# Design review: a minibinder for a Gordonia DUF1990 protein

The target is a DUF1990 domain-containing protein from Gordonia.

Target sequence: MAPAYRRSTRSVDLAELPPDMRLALTEHAETQHLRLADDLPAWLTRSENPPSTNRIGRLLGRRANSADPDSEHQTLVLLHPTQLIVVTSGAERGVTALSVPLAQATVAPGSALTVGGVATPDDGYSFSVTGFAGHEGRPGSFYLGMGADEAGLECRTRVRDAITAARNP

Starting binder sequence: MSEELKILKEILEDLLKIHEKMGEYVKKQGYPNVAEDPRVVLAFRIVENMEQTVFEMIKEAEKRE

Backbone model:
């Protein structure tokens, strides 16, 4: 089963962020009382959701992931000393910023999930983080799609290491 | 229209309704990344594969008619 998304990840400076994402990030940081140093590790992933390749999907105007209305979206992962900060942006979904304390986060393999013996299709260095504020008393899980590139691997490795260090001071 | 074609078209119609309901579920969750959840992606792919398979069965049956 082919991956739904085509993704690319790059390391970025905060000055390189699109203005709407940078605004959401700074507003979130203000609300959470977080200081954002210029040189925090940050990665930006672009995820493309191309037209469906199956015949009925194309007739119905669907995309490869028909649950996602955006033809593309961007995801920022920012590694603050105490928080993992995520910002997502897309034309239909809008812009959202959220964070979780590193000491309260848990990392799971992104592409290791199987359902009924079928592996979930993603060829990048994607991973999940649990611990975000969920609804109704349950911790939320956030799937962080990464490209199959050096920066995607770096992001996953550094986030995992930071969480491990925070949980085992 | 043959009984086979009638049944297959009814099955396809039901699958399209299931797909629509799954879309409503995702929209109602309100979490910004629910659509990328691997379980959600897989569920949509399974239903879409069923739709495609039944559509091809209809096309084959139409050729026999």
């Amino acid at each position: 089963m082919a991956p739904a998304y085509r993704r690319s990840t790059r390391s970025v400076d905060l000055a390189e962020l699109p203005p709407d994402m940078r605004l959401a990030l700074t507003e979130h940081a203000e609300t959470q009382h977080l200081r954002l140093a210029d040189d925090l590790p940050a990665w930006l992933t672009r995820s493309e959701n191309p037209p469906s390749t199956n015949r009925i999907g194309r007739l119905l105007g669907r995309r490869a992931n028909s649950a996602d209305p955006d033809s593309e979206h961007q995801t920022l992962v920012l590694l603050h000393p105490t928080q993992l900060i995520v910002v997502t942006s897309g034309a239909e979904r809008g812009v959202t910023a959220l964070s979780v304390p590193l000491a309260q986060a848990t990392v799971a393999p992104g592409s290791a999930l199987t359902v009924g013996g079928v592996a979930t299709p993603d060829d990048g260095y994607s991973f999940s983080v649990t611990g975000f504020a969920g609804h109704e008393g349950r911790p939320g899980s956030f799937y962080l799609g990464m490209g199959a590139d050096e920066a995607g691997l770096e992001c996953r490795t550094r986030v995992r290491d930071a969480i491990t260090a925070a949980r085992n001071p | 229209m043959s009984e086979e074609l009638k049944i297959l078209k009814e099955i396809l119609e039901d699958l399209l309704k299931i797909h629509e309901k799954m879309g409503e579920y995702v929209k109602k969750q309100g979490y910004p990344n629910v659509a990328e959840d691997p379980r959600v992606v897989l569920a949509f792919r399974i239903v879409e594969n069923m739709e495609q398979t039944v559509f091809e069965m209809i096309k084959e049956a139409e050729k026999r008619e």

Every structure and binding effect described here is computed, not measured.

## 1. D37Q

The binder substitution D37Q is computed to be neutral, so the starting sequence remains the working design. The loop aspartate has no consistent partner, and the longer glutamine only grazes target S141 and Y143.

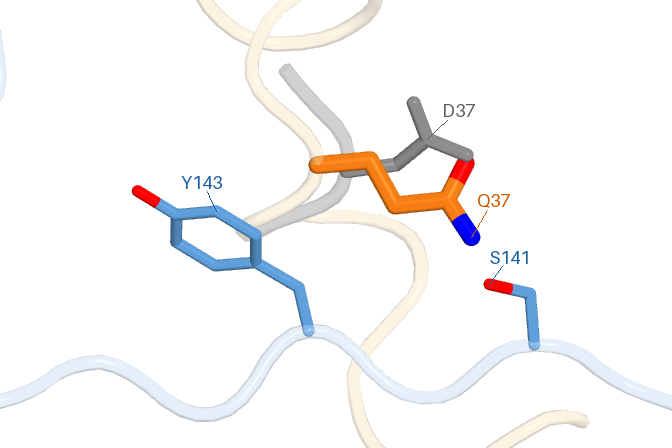
D37Q near target S141 and Y143, with the old side chain gray, the new one orange and target residues blue. Here and below, any dashes link polar atoms that lie close in one sampled model; a bond that most other predictions lack is treated as absent in the text.

## 2. E36L+F44M

E36L+F44M ranks far worse, and the variant cannot be placed reliably on the target. Binder loop residue E36 normally forms salt bridges with target R7 and R93 and a hydrogen bond with H73, none of which leucine can make. That is a likely cause, although binder F44, which rests on target A67, also changes.

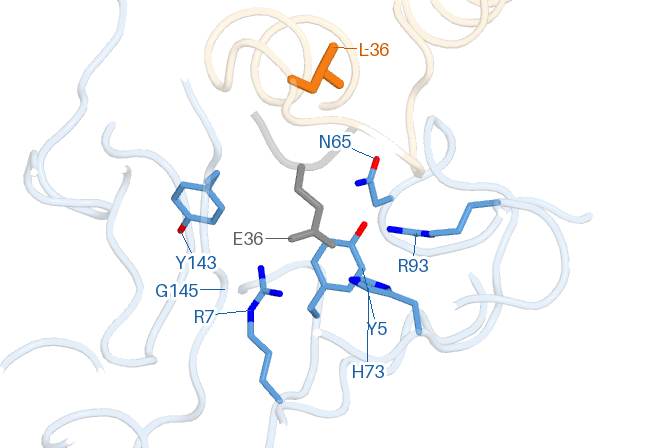
E36L overlaid on the earlier pose, with target R7, H73 and R93.

## 3. E48D

E48D is computed to be favorable and enters the working design. In the binder's second helix, the shorter aspartate keeps the hydrogen bond to target S66 and adds a salt bridge to R62, which suggests a better-placed carboxylate. Binder F44 also gains contact with target S66.

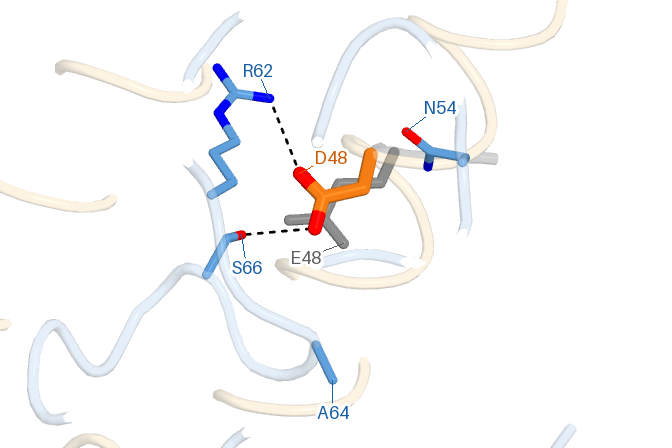
E48D beside target R62 and S66.

## 4. H19Y+P32T

A much weaker binder is expected from H19Y+P32T. Contacts at these sites do not explain it: tyrosine in the first helix keeps target R62 and S66, while threonine in the loop keeps target T96 and F142. Elsewhere, binder L12 and Y31 lose their packing against target I56 and H135, respectively.

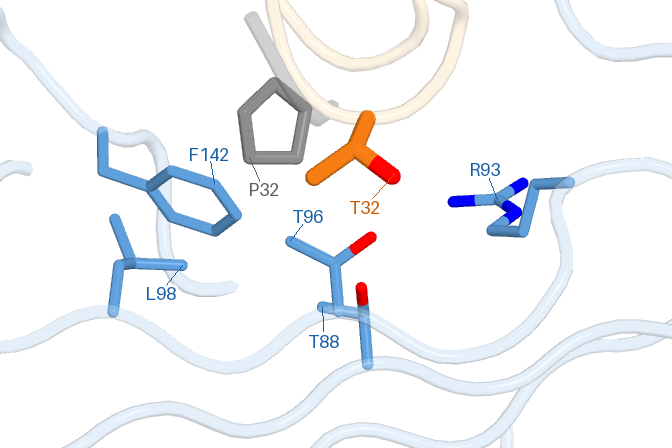
P32T near target T96 and F142.

## 5. H19D+A35R+D48T+E51K

H19D+A35R+D48T+E51K is computed to be strongly unfavorable, with no dependable bound structure. It removes both binder acids that pair with target R62, replacing one with a like charge. It also puts bulky arginine where binder A35 fits against target A67 and D68. Repulsion and crowding are both plausible, but neither is isolated.

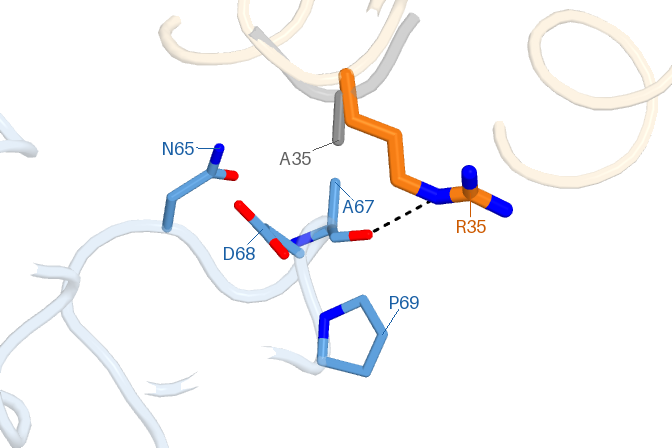
A35R beside target N65, A67 and D68.

## 6. L16V+Y31E+R39Y+Q52H

The variant L16V+Y31E+R39Y+Q52H ranks worse. Binder Q52 hydrogen-bonds to the backbone of target R55 and I56, whereas histidine only rests against N54. Y31E gives up aromatic packing with target H135 and F142. These losses may outweigh the new contact between binder Y39 and target L113; position 16 stays marginal.

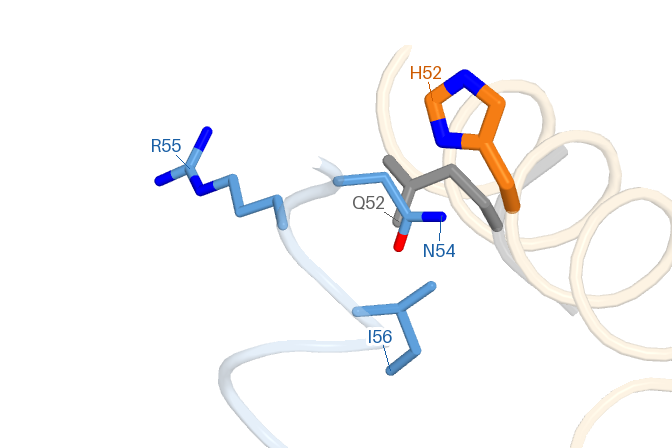
Q52H with target N54, R55 and I56.

## 7. R45N+E51L

With R45N+E51L, the binder ranks far worse and sits differently on the target. Position 45 leaves target M1 and A2 for the backbone of T114, while position 51 trades its salt bridge with target R62 for contact with I56. One or both original residues may help orient the second helix.

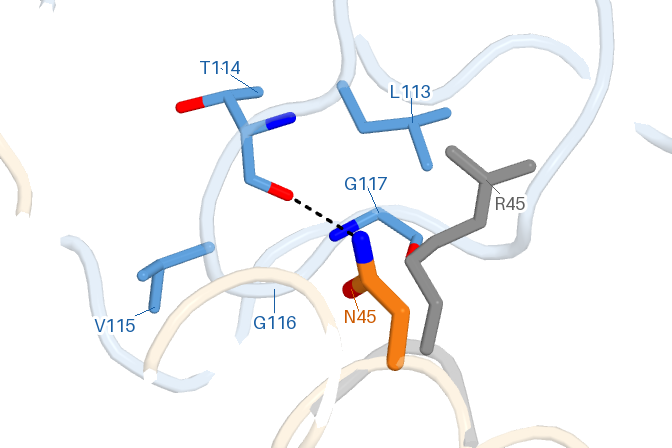
R45N near target T114, with the old binder overlaid on the new pose.

## 8. P38Q+F55I

P38Q+F55I is expected to be a weaker binder. Glutamine keeps target Y143 and hydrogen-bonds to T120, but loses proline's contact with S111. Farther along the second helix, binder F55 covers target R55, I56 and L59, while isoleucine reaches only I56. The reduced hydrophobic coverage may contribute.

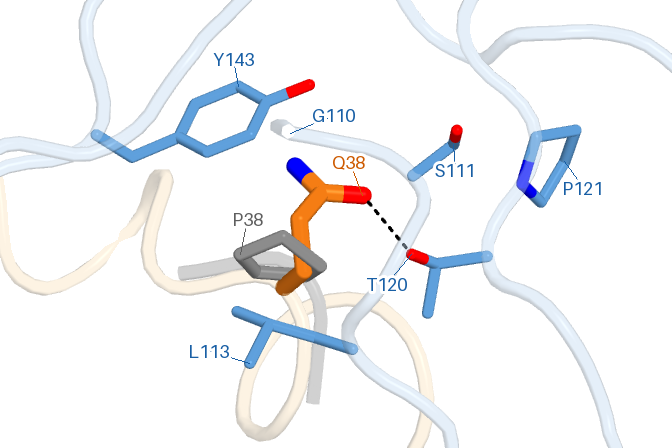
P38Q among target S111, T120 and Y143.

## 9. L12D+K28L+Q29D+E36Y

Together, L12D+K28L+Q29D+E36Y are computed to be unfavorable. Tyrosine lies against target H73, T88 and R93 but cannot replace glutamate's salt bridges, and L12D removes a hydrophobic contact with target I56. Binder positions 28 and 29 hardly engage the target, making them less likely causes.

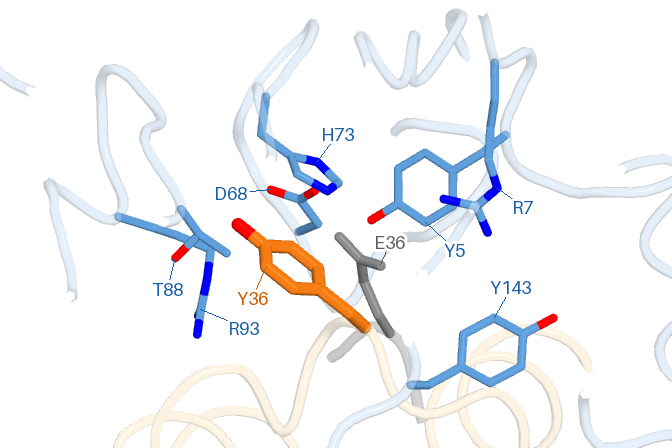
E36Y among target R7, H73, T88 and R93.

## 10. L16D+P38L+V40L+F55S

L16D+P38L+V40L+F55S ranks far worse and yields no trustworthy complex. Serine removes the ring that covers target I56 and L59, and aspartate at binder position 16 may disturb packing between the helices. The effects of P38L and V40L cannot be separated from these.

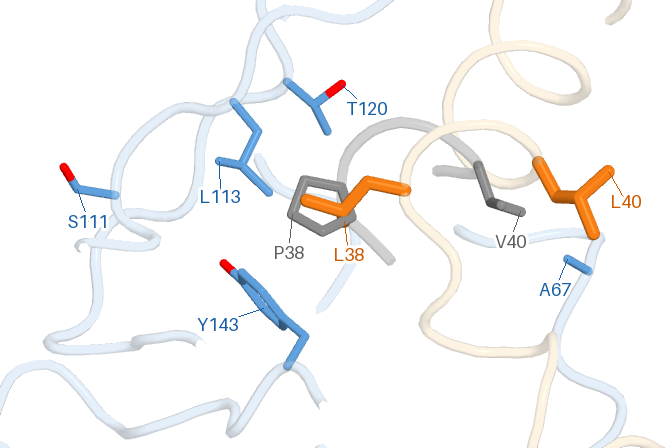
P38L+V40L near target A67, S111 and Y143.

## 11. V41Q+R45W

V41Q+R45W is expected to be a stronger binder and becomes the working design. Binder position 41 shifts from target N65 to P121. Tryptophan stays against target M1 but loses arginine's hydrogen bond to the A2 backbone. Its broad ring may suit methionine, although either substitution could supply the gain.

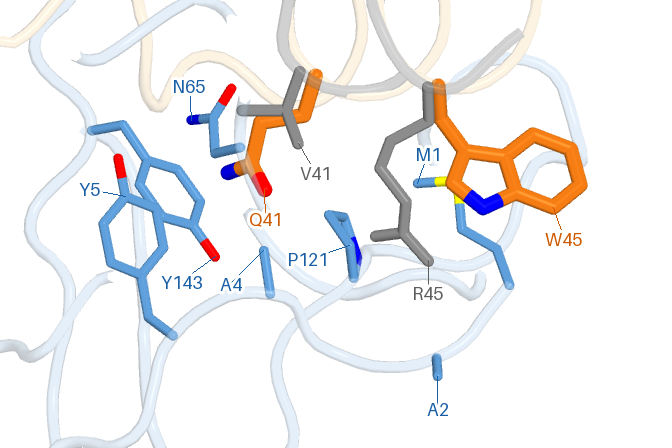
V41Q+R45W with target M1, A2, N65 and P121.

## 12. A35F+E36M+D48H+E51I

The combination A35F+E36M+D48H+E51I is computed to be highly unfavorable, leaving the binder's placement uncertain. It strips away the acids facing target R7 and R62 and introduces a large ring beside target A67 and D68. Lost charge pairing probably contributes, perhaps along with crowding.

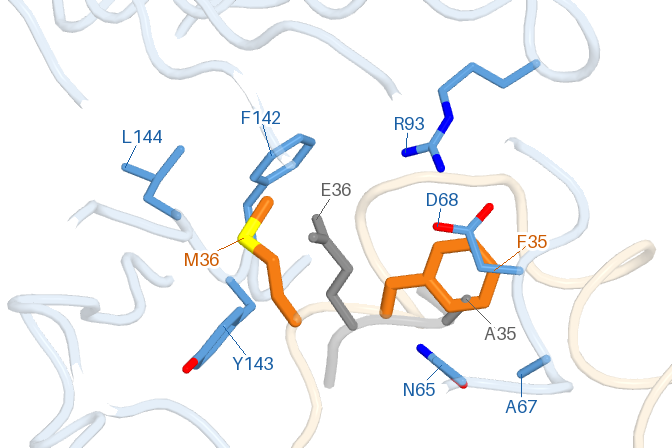
A35F+E36M overlaid on the earlier pose, near target A67, D68 and R93.

## 13. D37Q

On the current working design, D37Q again ranks about the same and is not kept. Glutamine brushes target S141 as well as Y143. Binder E36 regains a salt bridge to target R93, and binder R39 meets target A112, without evident benefit.

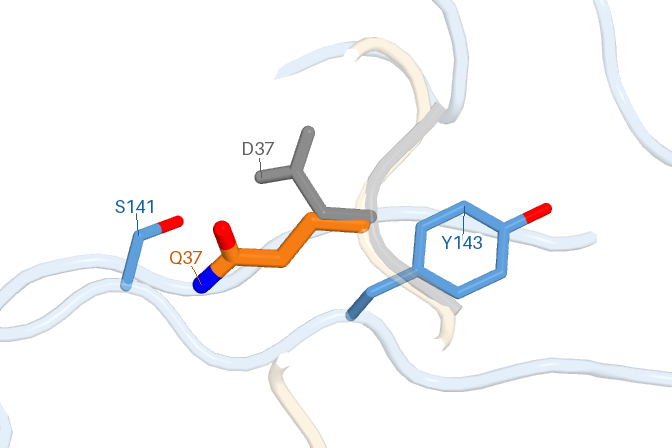
D37Q beside target S141 and Y143.

## 14. D37Q+A61V

D37Q+A61V is expected to bind about as well as the working design, which stays in place. Glutamine now hydrogen-bonds to the backbone of target S141, perhaps merely replacing a bond to water. Binder position 61 has no lasting target contact with either side chain.

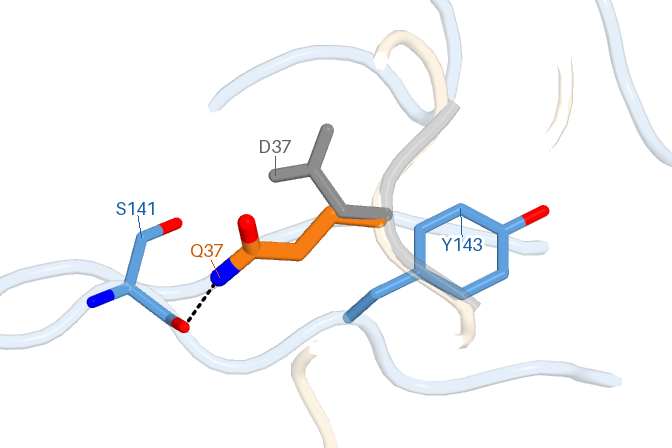
D37Q with target S141 and Y143.

## 15. Q29M+D37Q

The ranking is essentially unchanged by Q29M+D37Q, and the pair is set aside. Methionine in the first helix settles against target H135, which glutamine only skims, and binder Q37 again bonds to target S141. Binder Y31 loses packing against target G140, possibly offsetting these additions.

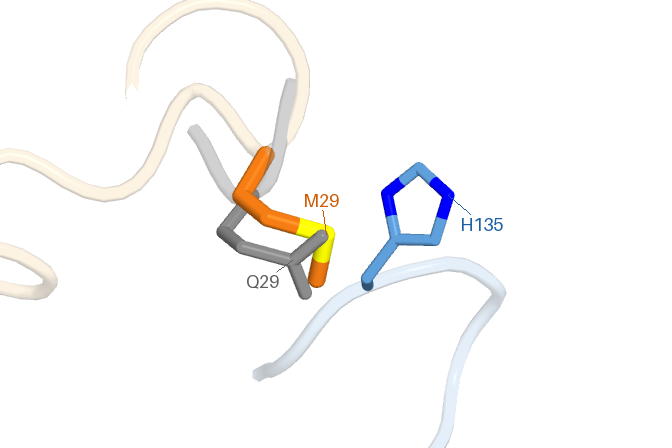
Q29M next to target H135.

## 16. H19Q+Q52N

H19Q+Q52N is computed to be roughly neutral and is not adopted. Glutamine preserves histidine's contact with target R62 and hydrogen bond to S66. Asparagine keeps the bonds to the backbone of target R55 and I56. Both sites appear to accept an amide that maintains their hydrogen bonds.

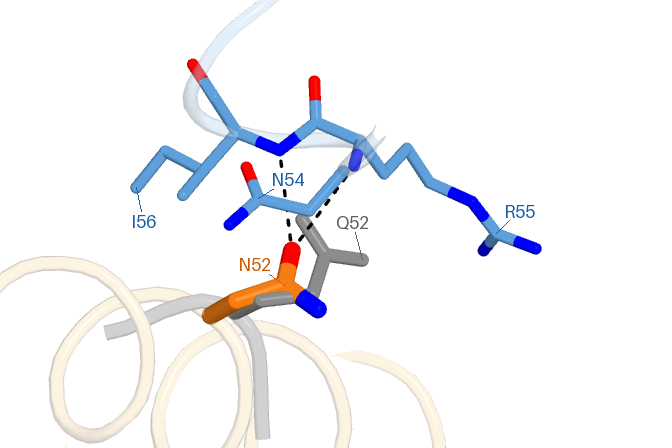
Q52N beside target N54, R55 and I56.

## 17. Y31D

Y31D alone ranks far worse. The loop tyrosine hydrogen-bonds to the backbone of target A133 and G140, while the short aspartate just skirts F142. Neighboring binder P32 also moves from target F142 toward R93. Losing the tyrosine's reach plausibly loosens the loop in this sequence.

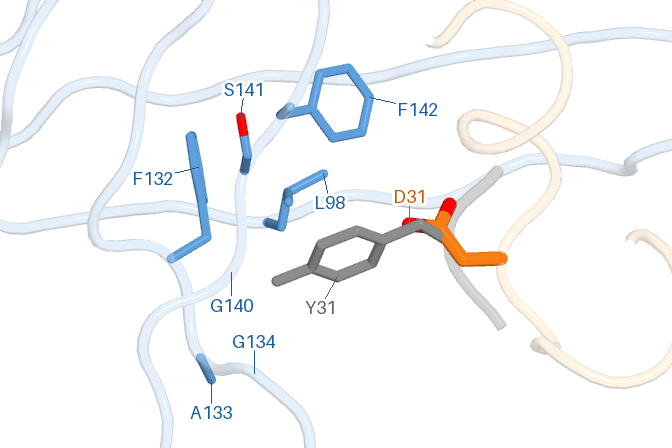
Y31D near target A133, G140 and F142.

## 18. G23L+Y31D+V34L+D37Q

G23L+Y31D+V34L+D37Q ranks better, and all four substitutions are kept. Binder L23 adds packing against target A67, while binder N33 and E36 gain packing against target Y143 and H73, respectively. Binder D31 and L34 have no consistent partner, and Q37 remains peripheral.

The other substitutions evidently compensate for Y31D or alter its effect. Since D37Q alone is neutral, the leucines are the likelier source, perhaps by stabilizing the first helix and loop, but neither is tested separately.

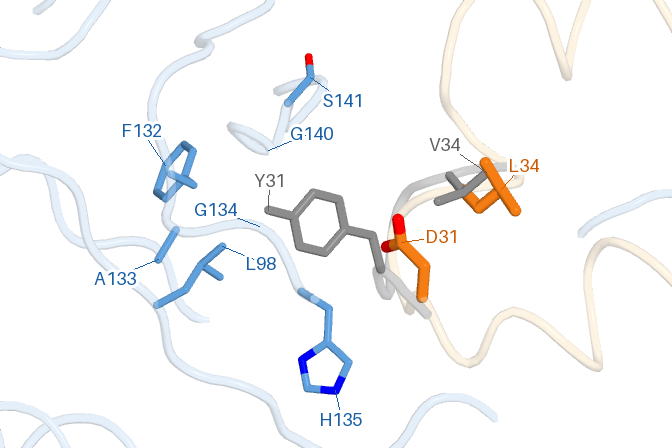
Y31D+V34L near target A133, H135 and G140.

## The resulting design

The best design is variant 18, which carries G23L+Y31D+V34L+D37Q+V41Q+R45W+E48D. It ranks far better than the start, and its interface is predicted with confidence.

Final binder sequence: MSEELKILKEILEDLLKIHEKMLEYVKKQGDPNLAEQPRVQLAFWIVDNMEQTVFEMIKEAEKRE

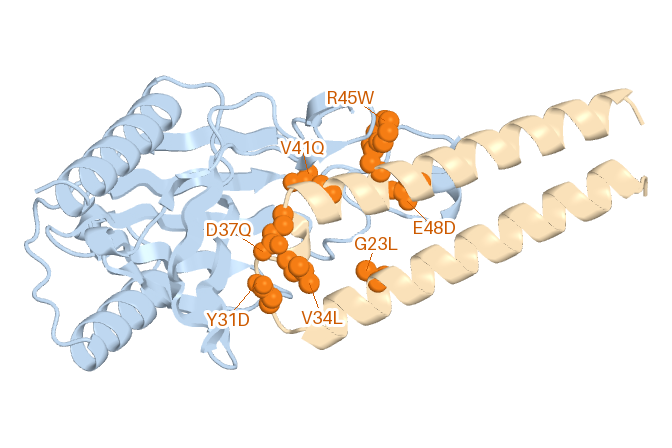
The final complex, with the target pale blue, the binder pale orange and side chains that differ from the start as orange spheres.

## What this target wants from a binder

The predictions favor acids facing the target's arginines: binder E36 at target R7 and R93, and binder D48 and E51 at target R62. Among these, only the preference for aspartate over glutamate at 48 is isolated, but every variant that removes one of the acids ranks worse or far worse.

The favored designs also place hydrophobic binder L12 and F55 against target I56, binder L23 and F44 against target A67, and binder W45 against target M1, the last introduced together with Q41. Binder positions 19 and 52 suit moderately sized hydrogen-bonding side chains. Small A35 and prolines 32 and 38 appear worth keeping, though that evidence comes from combined substitutions.

Extra contacts at binder positions 29 and 37 bring no clear predicted gain. The predictions argue against removing the central acids, shrinking F55, enlarging A35, or introducing Y31D without its accompanying substitutions.